Client: The target is an anti-sigma factor antagonist from Bdellovibrionales: MTKNIGIKIEDNGKAKVVSIEGLLDAPMASAVHERLYDVLEGDTSTLIFNLENLEYISSAGLRVLLYSAQKMQAKKGKTALCKLPKNVQRVLDISGLNTVFTIYPDVSEAIAAMA

The starting binder is a nanobody, numbered sequentially along its chain: EVQLVESGGGLVQPGGSLRLSCAASGFTFSVLQSSWVRQAPGKGLEWVSYIIQEFGLINYADSVKGRFTISRDNSKNTLYLQMNSLRAEDTASYYCARLTEDPPPRLVWGQGTLVTVSS

Predicted structure:
């Protein structure tokens, strides 16, 4: 099976939109991290995760999102999550992790707000 | 079985200080984030502070910035909240919480410790 099925990275102006489909488990988290290396080390200022087709997120998956947000924050960039499953969103809100990620209903809203 | 036990609450005058502790007991589990959340009487939950040790991320609610300090002692598996310059509006039950690595991510809570700031 290909390691990259379910990961798509697109340019949208000054933002990179990363779509993740299916299971964001340990192997997929590793694949996302590998695919994002140049984005996180480069000059991209806005990173948007589109989770619309996400079926499942593991701790390894959440960890790679947190890592990405930290790297973006370190270079004064921004990170958004779109279409986060509601049970996960509630946990992030109560724990204050919405200070790490900005959460939007969809990619269009994120692009409009972060432009 | 993992249990979180808060301690250090009590009655204090405005301007005073308290240090809250949260000890974990039982089997160790992996955590992504440790946090303090408070609930004032008759109010909803309000996030206070978190620490994400792996990434060196610490943050505070605007209402407590500059007055509260979160820290960990890894050797004792204990989370702390140093609260200085306390105000009446800080009166609440303070809960520690840990965001586990279990899928989906979930919070594990302590029983809470009451802080009353009264002149």
């Amino acid at each position: 099976m290909t390691k990259n099925i379910g990961i798509k990275i697109e340019d949208n102006g000054k933002a990179k939109v990363v779509s993740i489909e299916g299971l964001l488990d340990a192997p997929m988290a590793s694949a996302v991290h590998e695919r994002l290396y140049d984005v996180l080390e480069g000059d991209t200022s806005t990173l948007i995760f589109n989770l619309e087709n996400l079926e499942y997120i593991s701790s390894a998956g959440l960890r790679v999102l947190l890592y990405s947000a930290q790297k973006m924050q370190a270079k004064k960039g921004k990170t958004a999550l779109c279409k986060l499953p509601k049970n996960v969103q509630r946990v992030l809100d109560i724990s204050g992790l919405n200070t790490v990620f900005t959460i939007y209903p969809d990619v269009s809203e994120a692009i409009a707000a972060m432009a | 079985e993992v249990q979180l036990v808060e301690s250090g609450g009590g009655l204090v005058q405005p301007g005073g200080s308290l240090r809250l502790s949260c000890a974990a007991s039982g089997f160790t589990f992996s955590v992504l984030q440790s946090s303090w959340v408070r609930q004032a009487p008759g109010k909803g939950l309000e996030w206070v502070s978190y620490i994400i040790q792996e990434f060196g991320l610490i943050n505070y609610a605007d209402s407590v910035k500059g007055r509260f300090t979160i820290s960990r002692d890894n050797s004792k598996n204990t989370l702390y909240l140093q609260m200085n310059s306390l105000r009446a509006e800080d009166t609440a039950s303070y809960y520690c919480a840990r965001l586990t690595e279990d899928p989906p991510p979930r919070l594990v809570w302590g029983q809470g410790t009451l802080v009353t700031v009264s002149s």

Consultant: All structures and effects on binding here are computed predictions, not measurements.

Client: In the first trial, does binding go down with the binder replacements Leu32Val and Glu54Lys?

Consultant: Leu32 in CDR1 rests against the target's Leu62 and Arg63, and Glu54 in CDR2 forms a salt bridge with that arginine. Predicted binding falls sharply, and no reliable complex emerges. Lysine probably repels Arg63, though the shorter valine may share the blame.

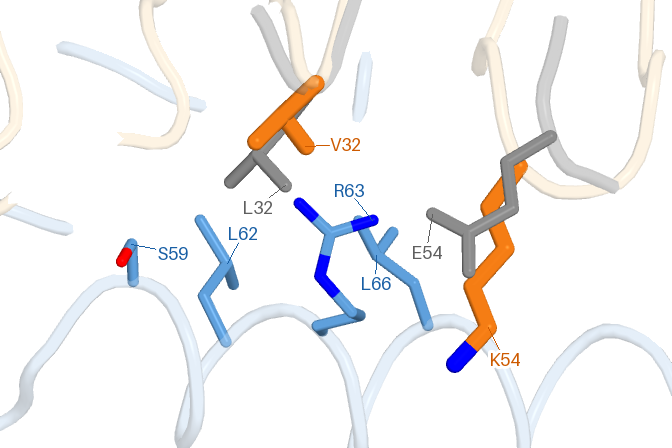
Leu32Val and Glu54Lys are overlaid on the parent's pose near target Leu62 and Arg63, with old side chains gray, new ones orange and target residues blue. Only one of the repeated predictions is pictured each time, with dashes for its possible hydrogen bonds; the discussion ignores those that don't recur across predictions.

Client: Tell me what Glu54Gln does to affinity.

Consultant: This removes the charge facing the target's Arg63, and it lowers predicted affinity. Glutamine hydrogen-bonds to the arginine, but the salt bridge is gone, and the binder's Phe55 loses contact with target Gln70. Since the two side chains are similar in size, the charge seems to matter.

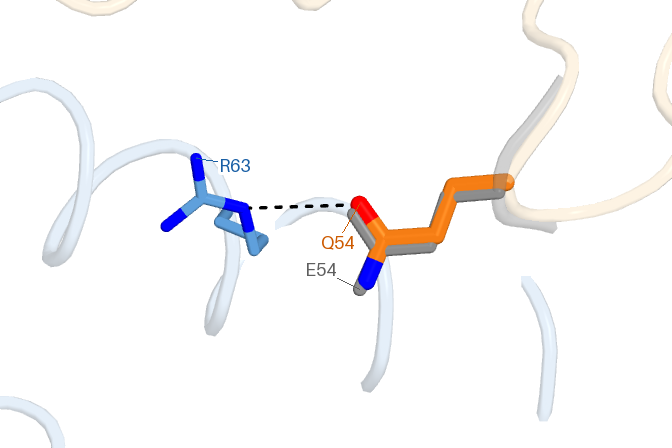
Glu54Gln is shown with target Arg63.

Client: Are Leu32Pro and Gln33Glu together expected to enhance or reduce affinity?

Consultant: Leu32 touches target Leu62 and Arg63, while Gln33 hydrogen-bonds to the backbone of target Ser95 and lies against Leu97. The pair is expected to reduce it. Proline keeps only Arg63, and glutamate trades glutamine's contacts for a salt bridge to that arginine. The binder's Tyr50 and Phe55 lose contacts too, so the new bridge apparently cannot cover the losses.

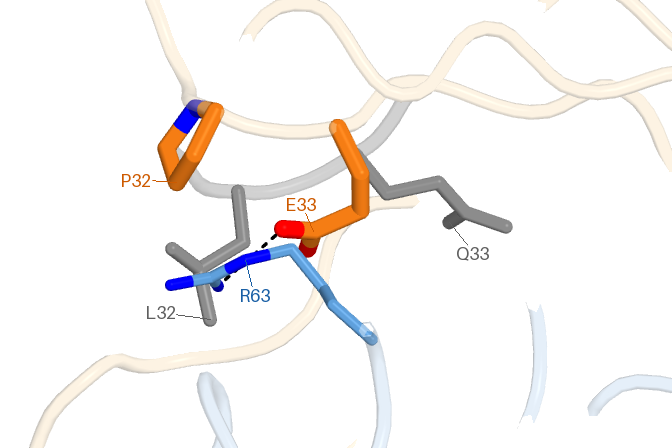
Leu32Pro and Gln33Glu appear beside target Arg63, with the parent overlaid on the new pose.

Client: Is Glu101Gly harmful or helpful to the complex?

Consultant: Glu101 in CDR3 hydrogen-bonds through its backbone to target Ser59. The replacement is predicted to be roughly neutral, and it is not kept. Glycine makes the same bond, and the binder's Leu32 gains contact with Ser59, suggesting that the glutamate side chain adds little.

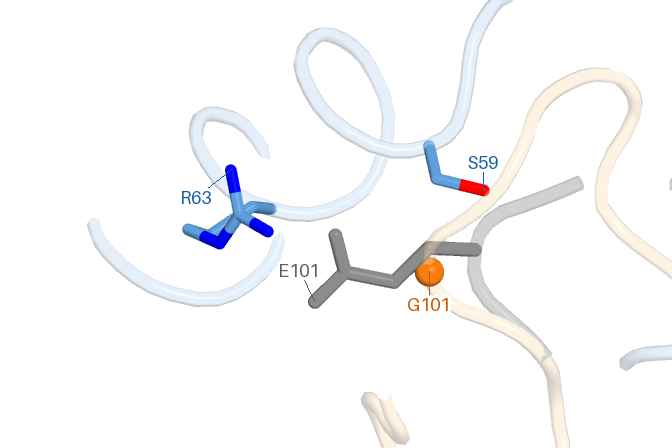
Glu101Gly is shown with target Ser59 and Arg63.

Client: After Leu99Asp and Arg106Asn, does binding go down?

Consultant: Both are in CDR3, where Leu99 grazes target Leu62, Val91 and Leu97, and Arg106 just reaches Val91. Yes, predicted binding drops steeply, leaving no dependable picture of the complex. A charge beside those hydrophobic residues could be costly, but this trial cannot separate the two replacements.

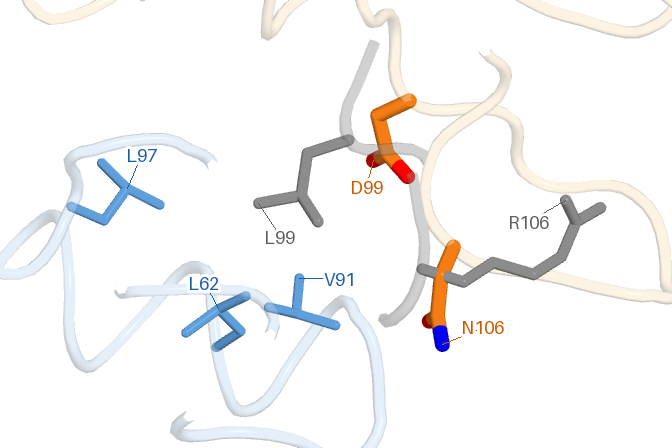
Leu99Asp and Arg106Asn are overlaid on the parent's pose near target Leu62, Val91 and Leu97.

Client: Tell me what Phe55Trp with Leu107Glu does to affinity.

Consultant: Phe55 in CDR2 lies along a target helix, against Arg63, Leu66, Tyr67 and Gln70, and Leu107 in CDR3 covers target Ile94 and Ser95. The pair greatly lowers modelled affinity, and the binder cannot be placed with confidence. Tryptophan may be too bulky, and glutamate is probably a poor partner for isoleucine.

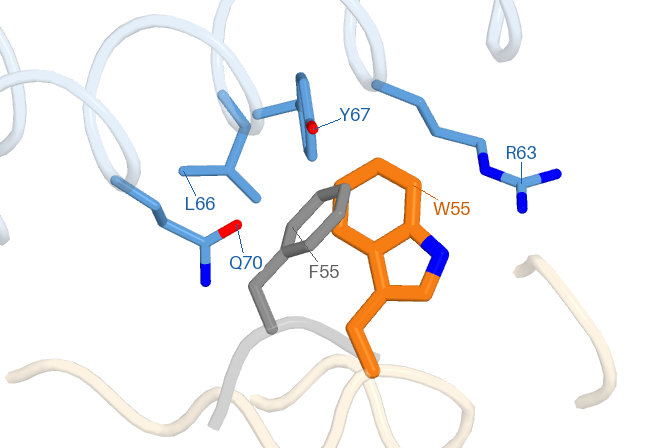
Phe55Trp is shown with target Arg63, Leu66, Tyr67 and Gln70.

Client: Should I expect Tyr50Asn with Leu99Ile to enhance or reduce affinity?

Consultant: Tyr50 in CDR2 sits against target Gly96 and Leu97 and hydrogen-bonds to Thr99, while the binder's Leu99 makes only glancing contacts. Expect a reduction. Asparagine bonds to the target backbone at Ser95 and Gly96, and isoleucine meets Val91. However, the binder's Asn59, Pro103 and Leu107 lose contact with target Thr99, Ser58 and Ser95, respectively, which suggests a poorer overall fit.

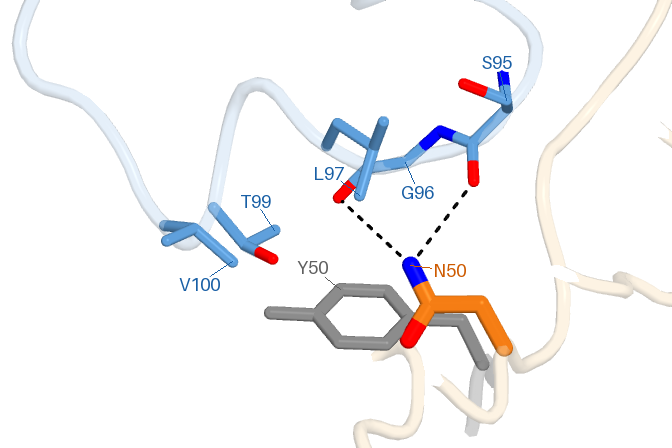
Tyr50Asn is shown with target Ser95, Gly96, Leu97 and Thr99.

Client: Would Leu32Arg with Leu107Glu harm or help the complex?

Consultant: Leu32 contacts target Leu62 and Arg63, and Leu107 contacts target Ile94 and Ser95. The combination is predicted to be very harmful, with no trustworthy binding arrangement. Both replacements put charge into nonpolar contacts, and the new arginine may also repel Arg63.

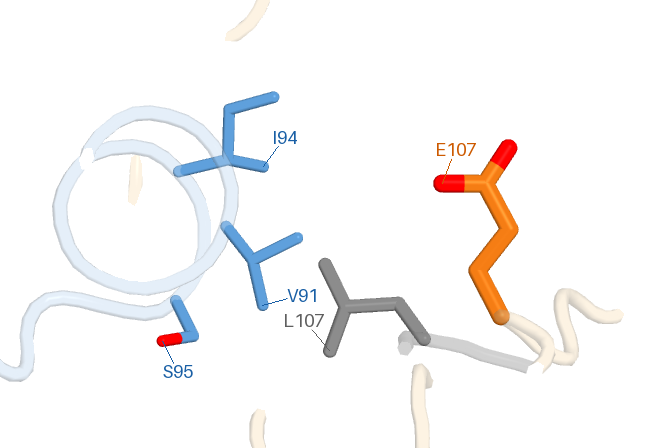
Leu107Glu is overlaid on the parent's pose near target Val91, Ile94 and Ser95.

Client: Does binding fall after Tyr50Thr and Glu54Leu?

Consultant: Tyr50 engages target Gly96, Leu97 and Thr99, and Glu54 pairs with target Arg63. Yes, computed binding falls a long way, and the new contacts are uncertain. Threonine probably lacks the ring's reach, and leucine cannot form a salt bridge. Either loss could contribute.

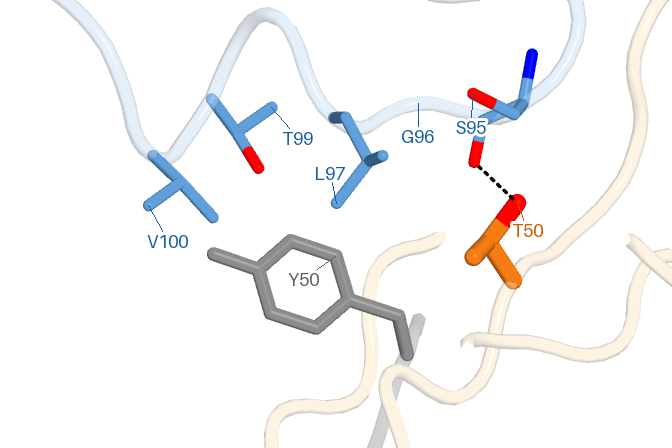
Tyr50Thr is shown with target Gly96, Leu97 and Thr99.

Client: Tell me what Arg106Ile does to affinity.

Consultant: Arg106 only brushes target Val91. Replacing it lowers predicted affinity drastically, and no convincing complex forms. That faint contact does not explain the result. Arginine might support the shape of CDR3, which would also fit the earlier trial containing Arg106Asn.

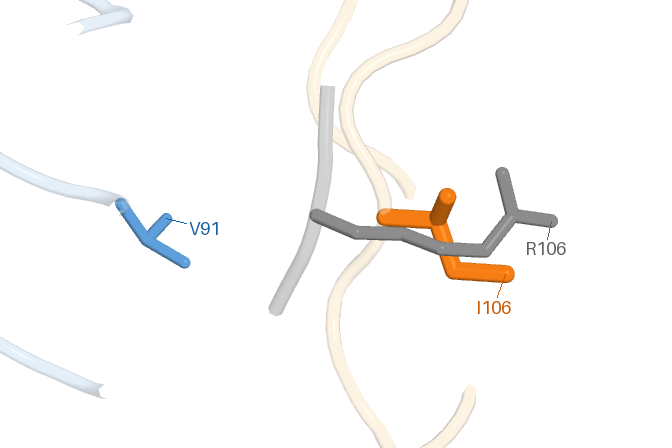
Arg106Ile is shown with target Val91.

Client: Are Ile52Leu and Asn59Arg expected to be affinity-enhancing or affinity-reducing?

Consultant: In CDR2, Ile52 leans on target Leu97, and Asn59 hydrogen-bonds to target Thr99. Together the replacements are expected to reduce affinity. Leucine hardly reaches Leu97, and arginine bonds to target Gln73 instead of Thr99. The new bond seems insufficient to offset what is lost.

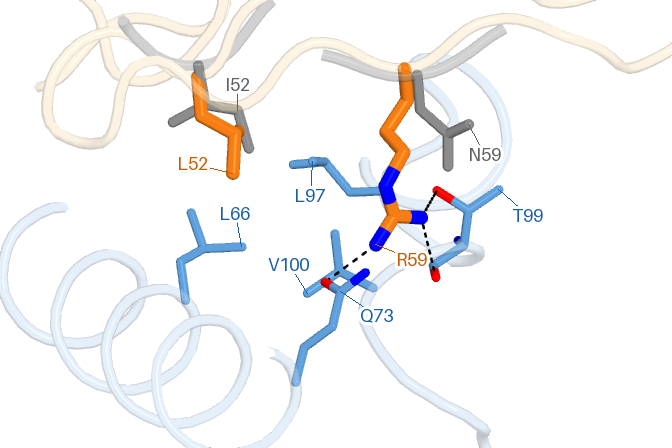
Ile52Leu and Asn59Arg are shown with target Gln73, Leu97 and Thr99.

Client: Is Ile52Leu alone harmful or helpful?

Consultant: The parent sequence again supplies isoleucine against target Leu97. Leucine is predicted to be severely harmful, leaving the binder's position unresolved. These side chains are isomers, so the branching pattern likely matters. Asn59Arg appears to soften the damage in the previous trial, though its effect alone is unknown.

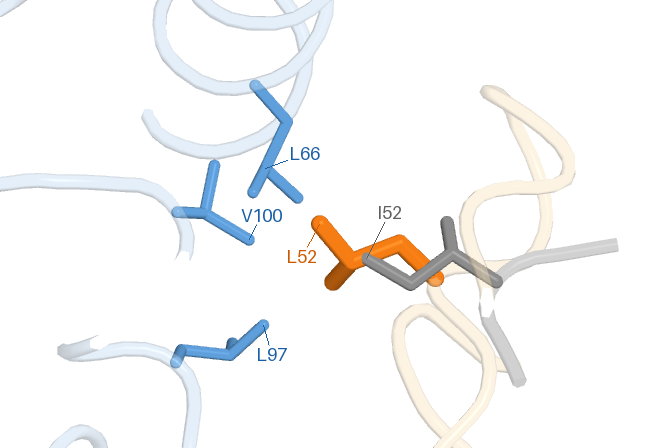
Ile52Leu is overlaid on the parent's pose near target Leu66, Leu97 and Val100.

Client: After Leu57Asp, does binding go down?

Consultant: Leu57 in CDR2 lightly touches target Gln73. Yes, predicted binding goes far down, with no credible placement of the binder. So slight a contact offers little explanation, although a charge here might disturb the neighbouring CDR2 residues.

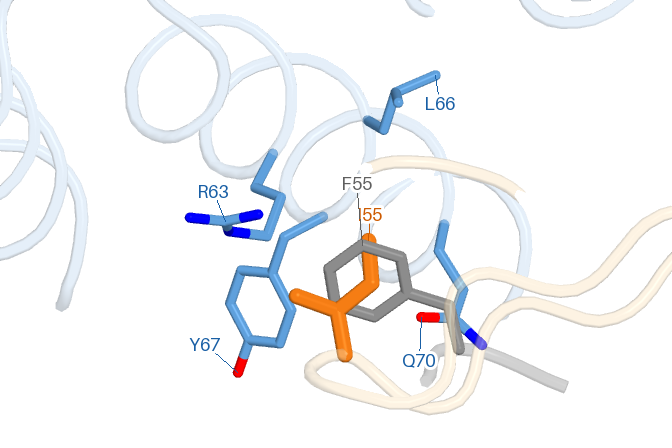
Phe55Ile, from a separate trial, is shown with target Arg63, Leu66, Tyr67 and Gln70.

Client: That separate trial pairs Gln33Glu with Phe55Ile and comes just before Leu57Asp. Tell me what the pair does to affinity.

Consultant: Gln33 bonds to the backbone of target Ser95, and Phe55 spans the target helix from Arg63 to Gln70. The pair lowers predicted affinity greatly and gives no reliable structure. Glutamate lacks glutamine's hydrogen-bond donor, and isoleucine probably covers less of the helix. After both trials, the parent sequence is still the starting one.

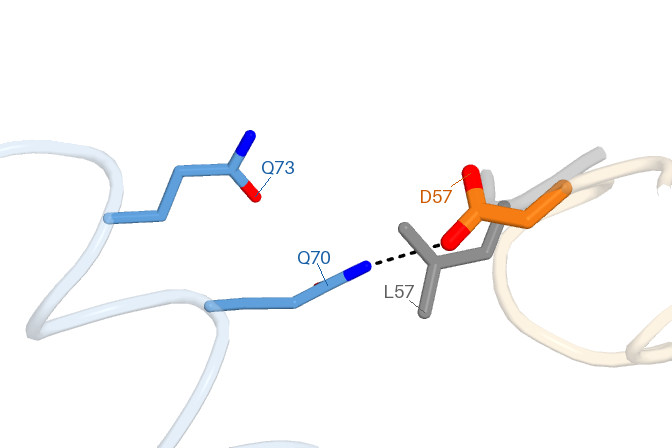
Leu57Asp is shown with target Gln70 and Gln73.

Client: Is Pro105Val expected to enhance or reduce affinity?

Consultant: Pro105 in CDR3 rests on target Leu62. Valine is expected to enhance affinity, and it joins the parent sequence. It lies against target Ile57 and Ser58 and forms a backbone-to-backbone hydrogen bond with Ile57. Proline has no backbone NH to donate, so gaining one plausibly explains the benefit. The binder's Pro104 and Leu32 also pick up target Tyr56 and Ser59, respectively, while its Trp109 leaves target Ile94.

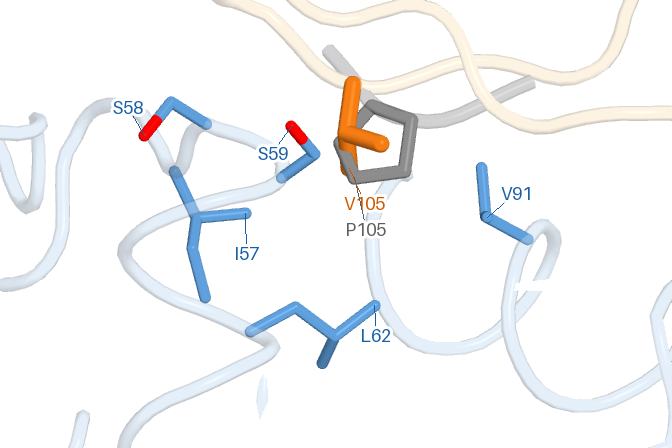
Pro105Val is shown with target Ile57, Ser58 and Leu62.

Client: Are Ser34Met and Glu101Asp harmful or helpful to that complex?

Consultant: Ser34 in CDR1 has no consistent target contact, and Glu101 now only skims target Ser58 and Ser59. The pair is predicted to be helpful, and both are kept. Met34 likewise makes no steady contact, while Asp101 hydrogen-bonds to Ser59 through its backbone. The binder's framework residues Val37 and Leu45 lose contact with target Ile94. Aspartate may settle the loop, or methionine may improve packing within the nanobody, but neither can be credited alone.

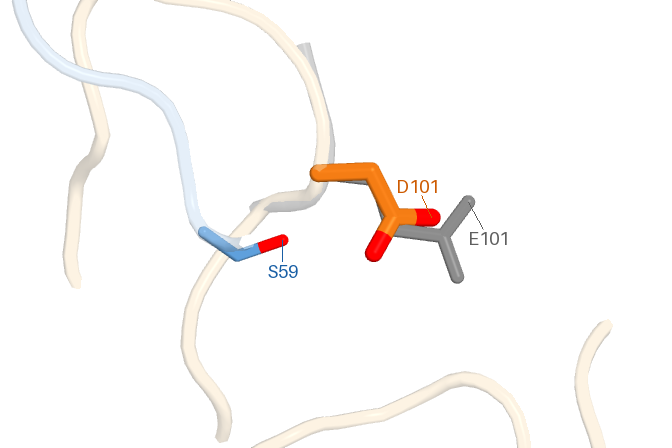
Glu101Asp is shown with target Ser59.

Client: Which design is best overall?

Consultant: The one carrying Ser34Met, Glu101Asp and Pro105Val, which has a confidently modelled interface and is predicted to bind far better than the start: EVQLVESGGGLVQPGGSLRLSCAASGFTFSVLQMSWVRQAPGKGLEWVSYIIQEFGLINYADSVKGRFTISRDNSKNTLYLQMNSLRAEDTASYYCARLTDDPPVRLVWGQGTLVTVSS

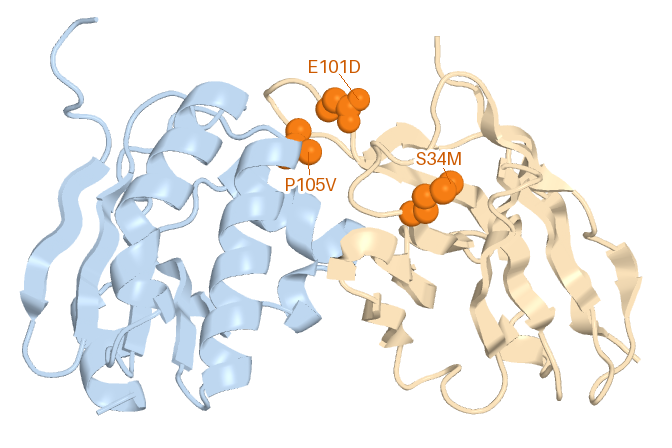
The final complex shows the target in pale blue and the binder in pale orange, with side chains that differ from the start as orange spheres.

Client: What does this target want from a binder?

Consultant: Along the target helix bearing Arg63 and Leu66, the predictions favor a negative charge at binder position 54, surrounded by hydrophobic Leu32, beta-branched Ile52, aromatic Phe55 and Leu57. Around target Ile94 to Thr99, they favor the binder's aromatic Trp47 and Tyr50, hydrogen-bonding amides at Gln33 and Asn59, and nonpolar Leu107. Several of these preferences rest on paired replacements, and Trp47 on contacts alone.

Beside target Tyr56 to Ser59, they favor backbone hydrogen bonds from CDR3, with valine at 105 and, alongside Met34, aspartate at 101. They argue against adding charge at hydrophobic contacts, removing the Glu54 salt bridge, changing the branching at 52, or assuming that the binder's Leu57 and Arg106 are free to change because they start with so little contact.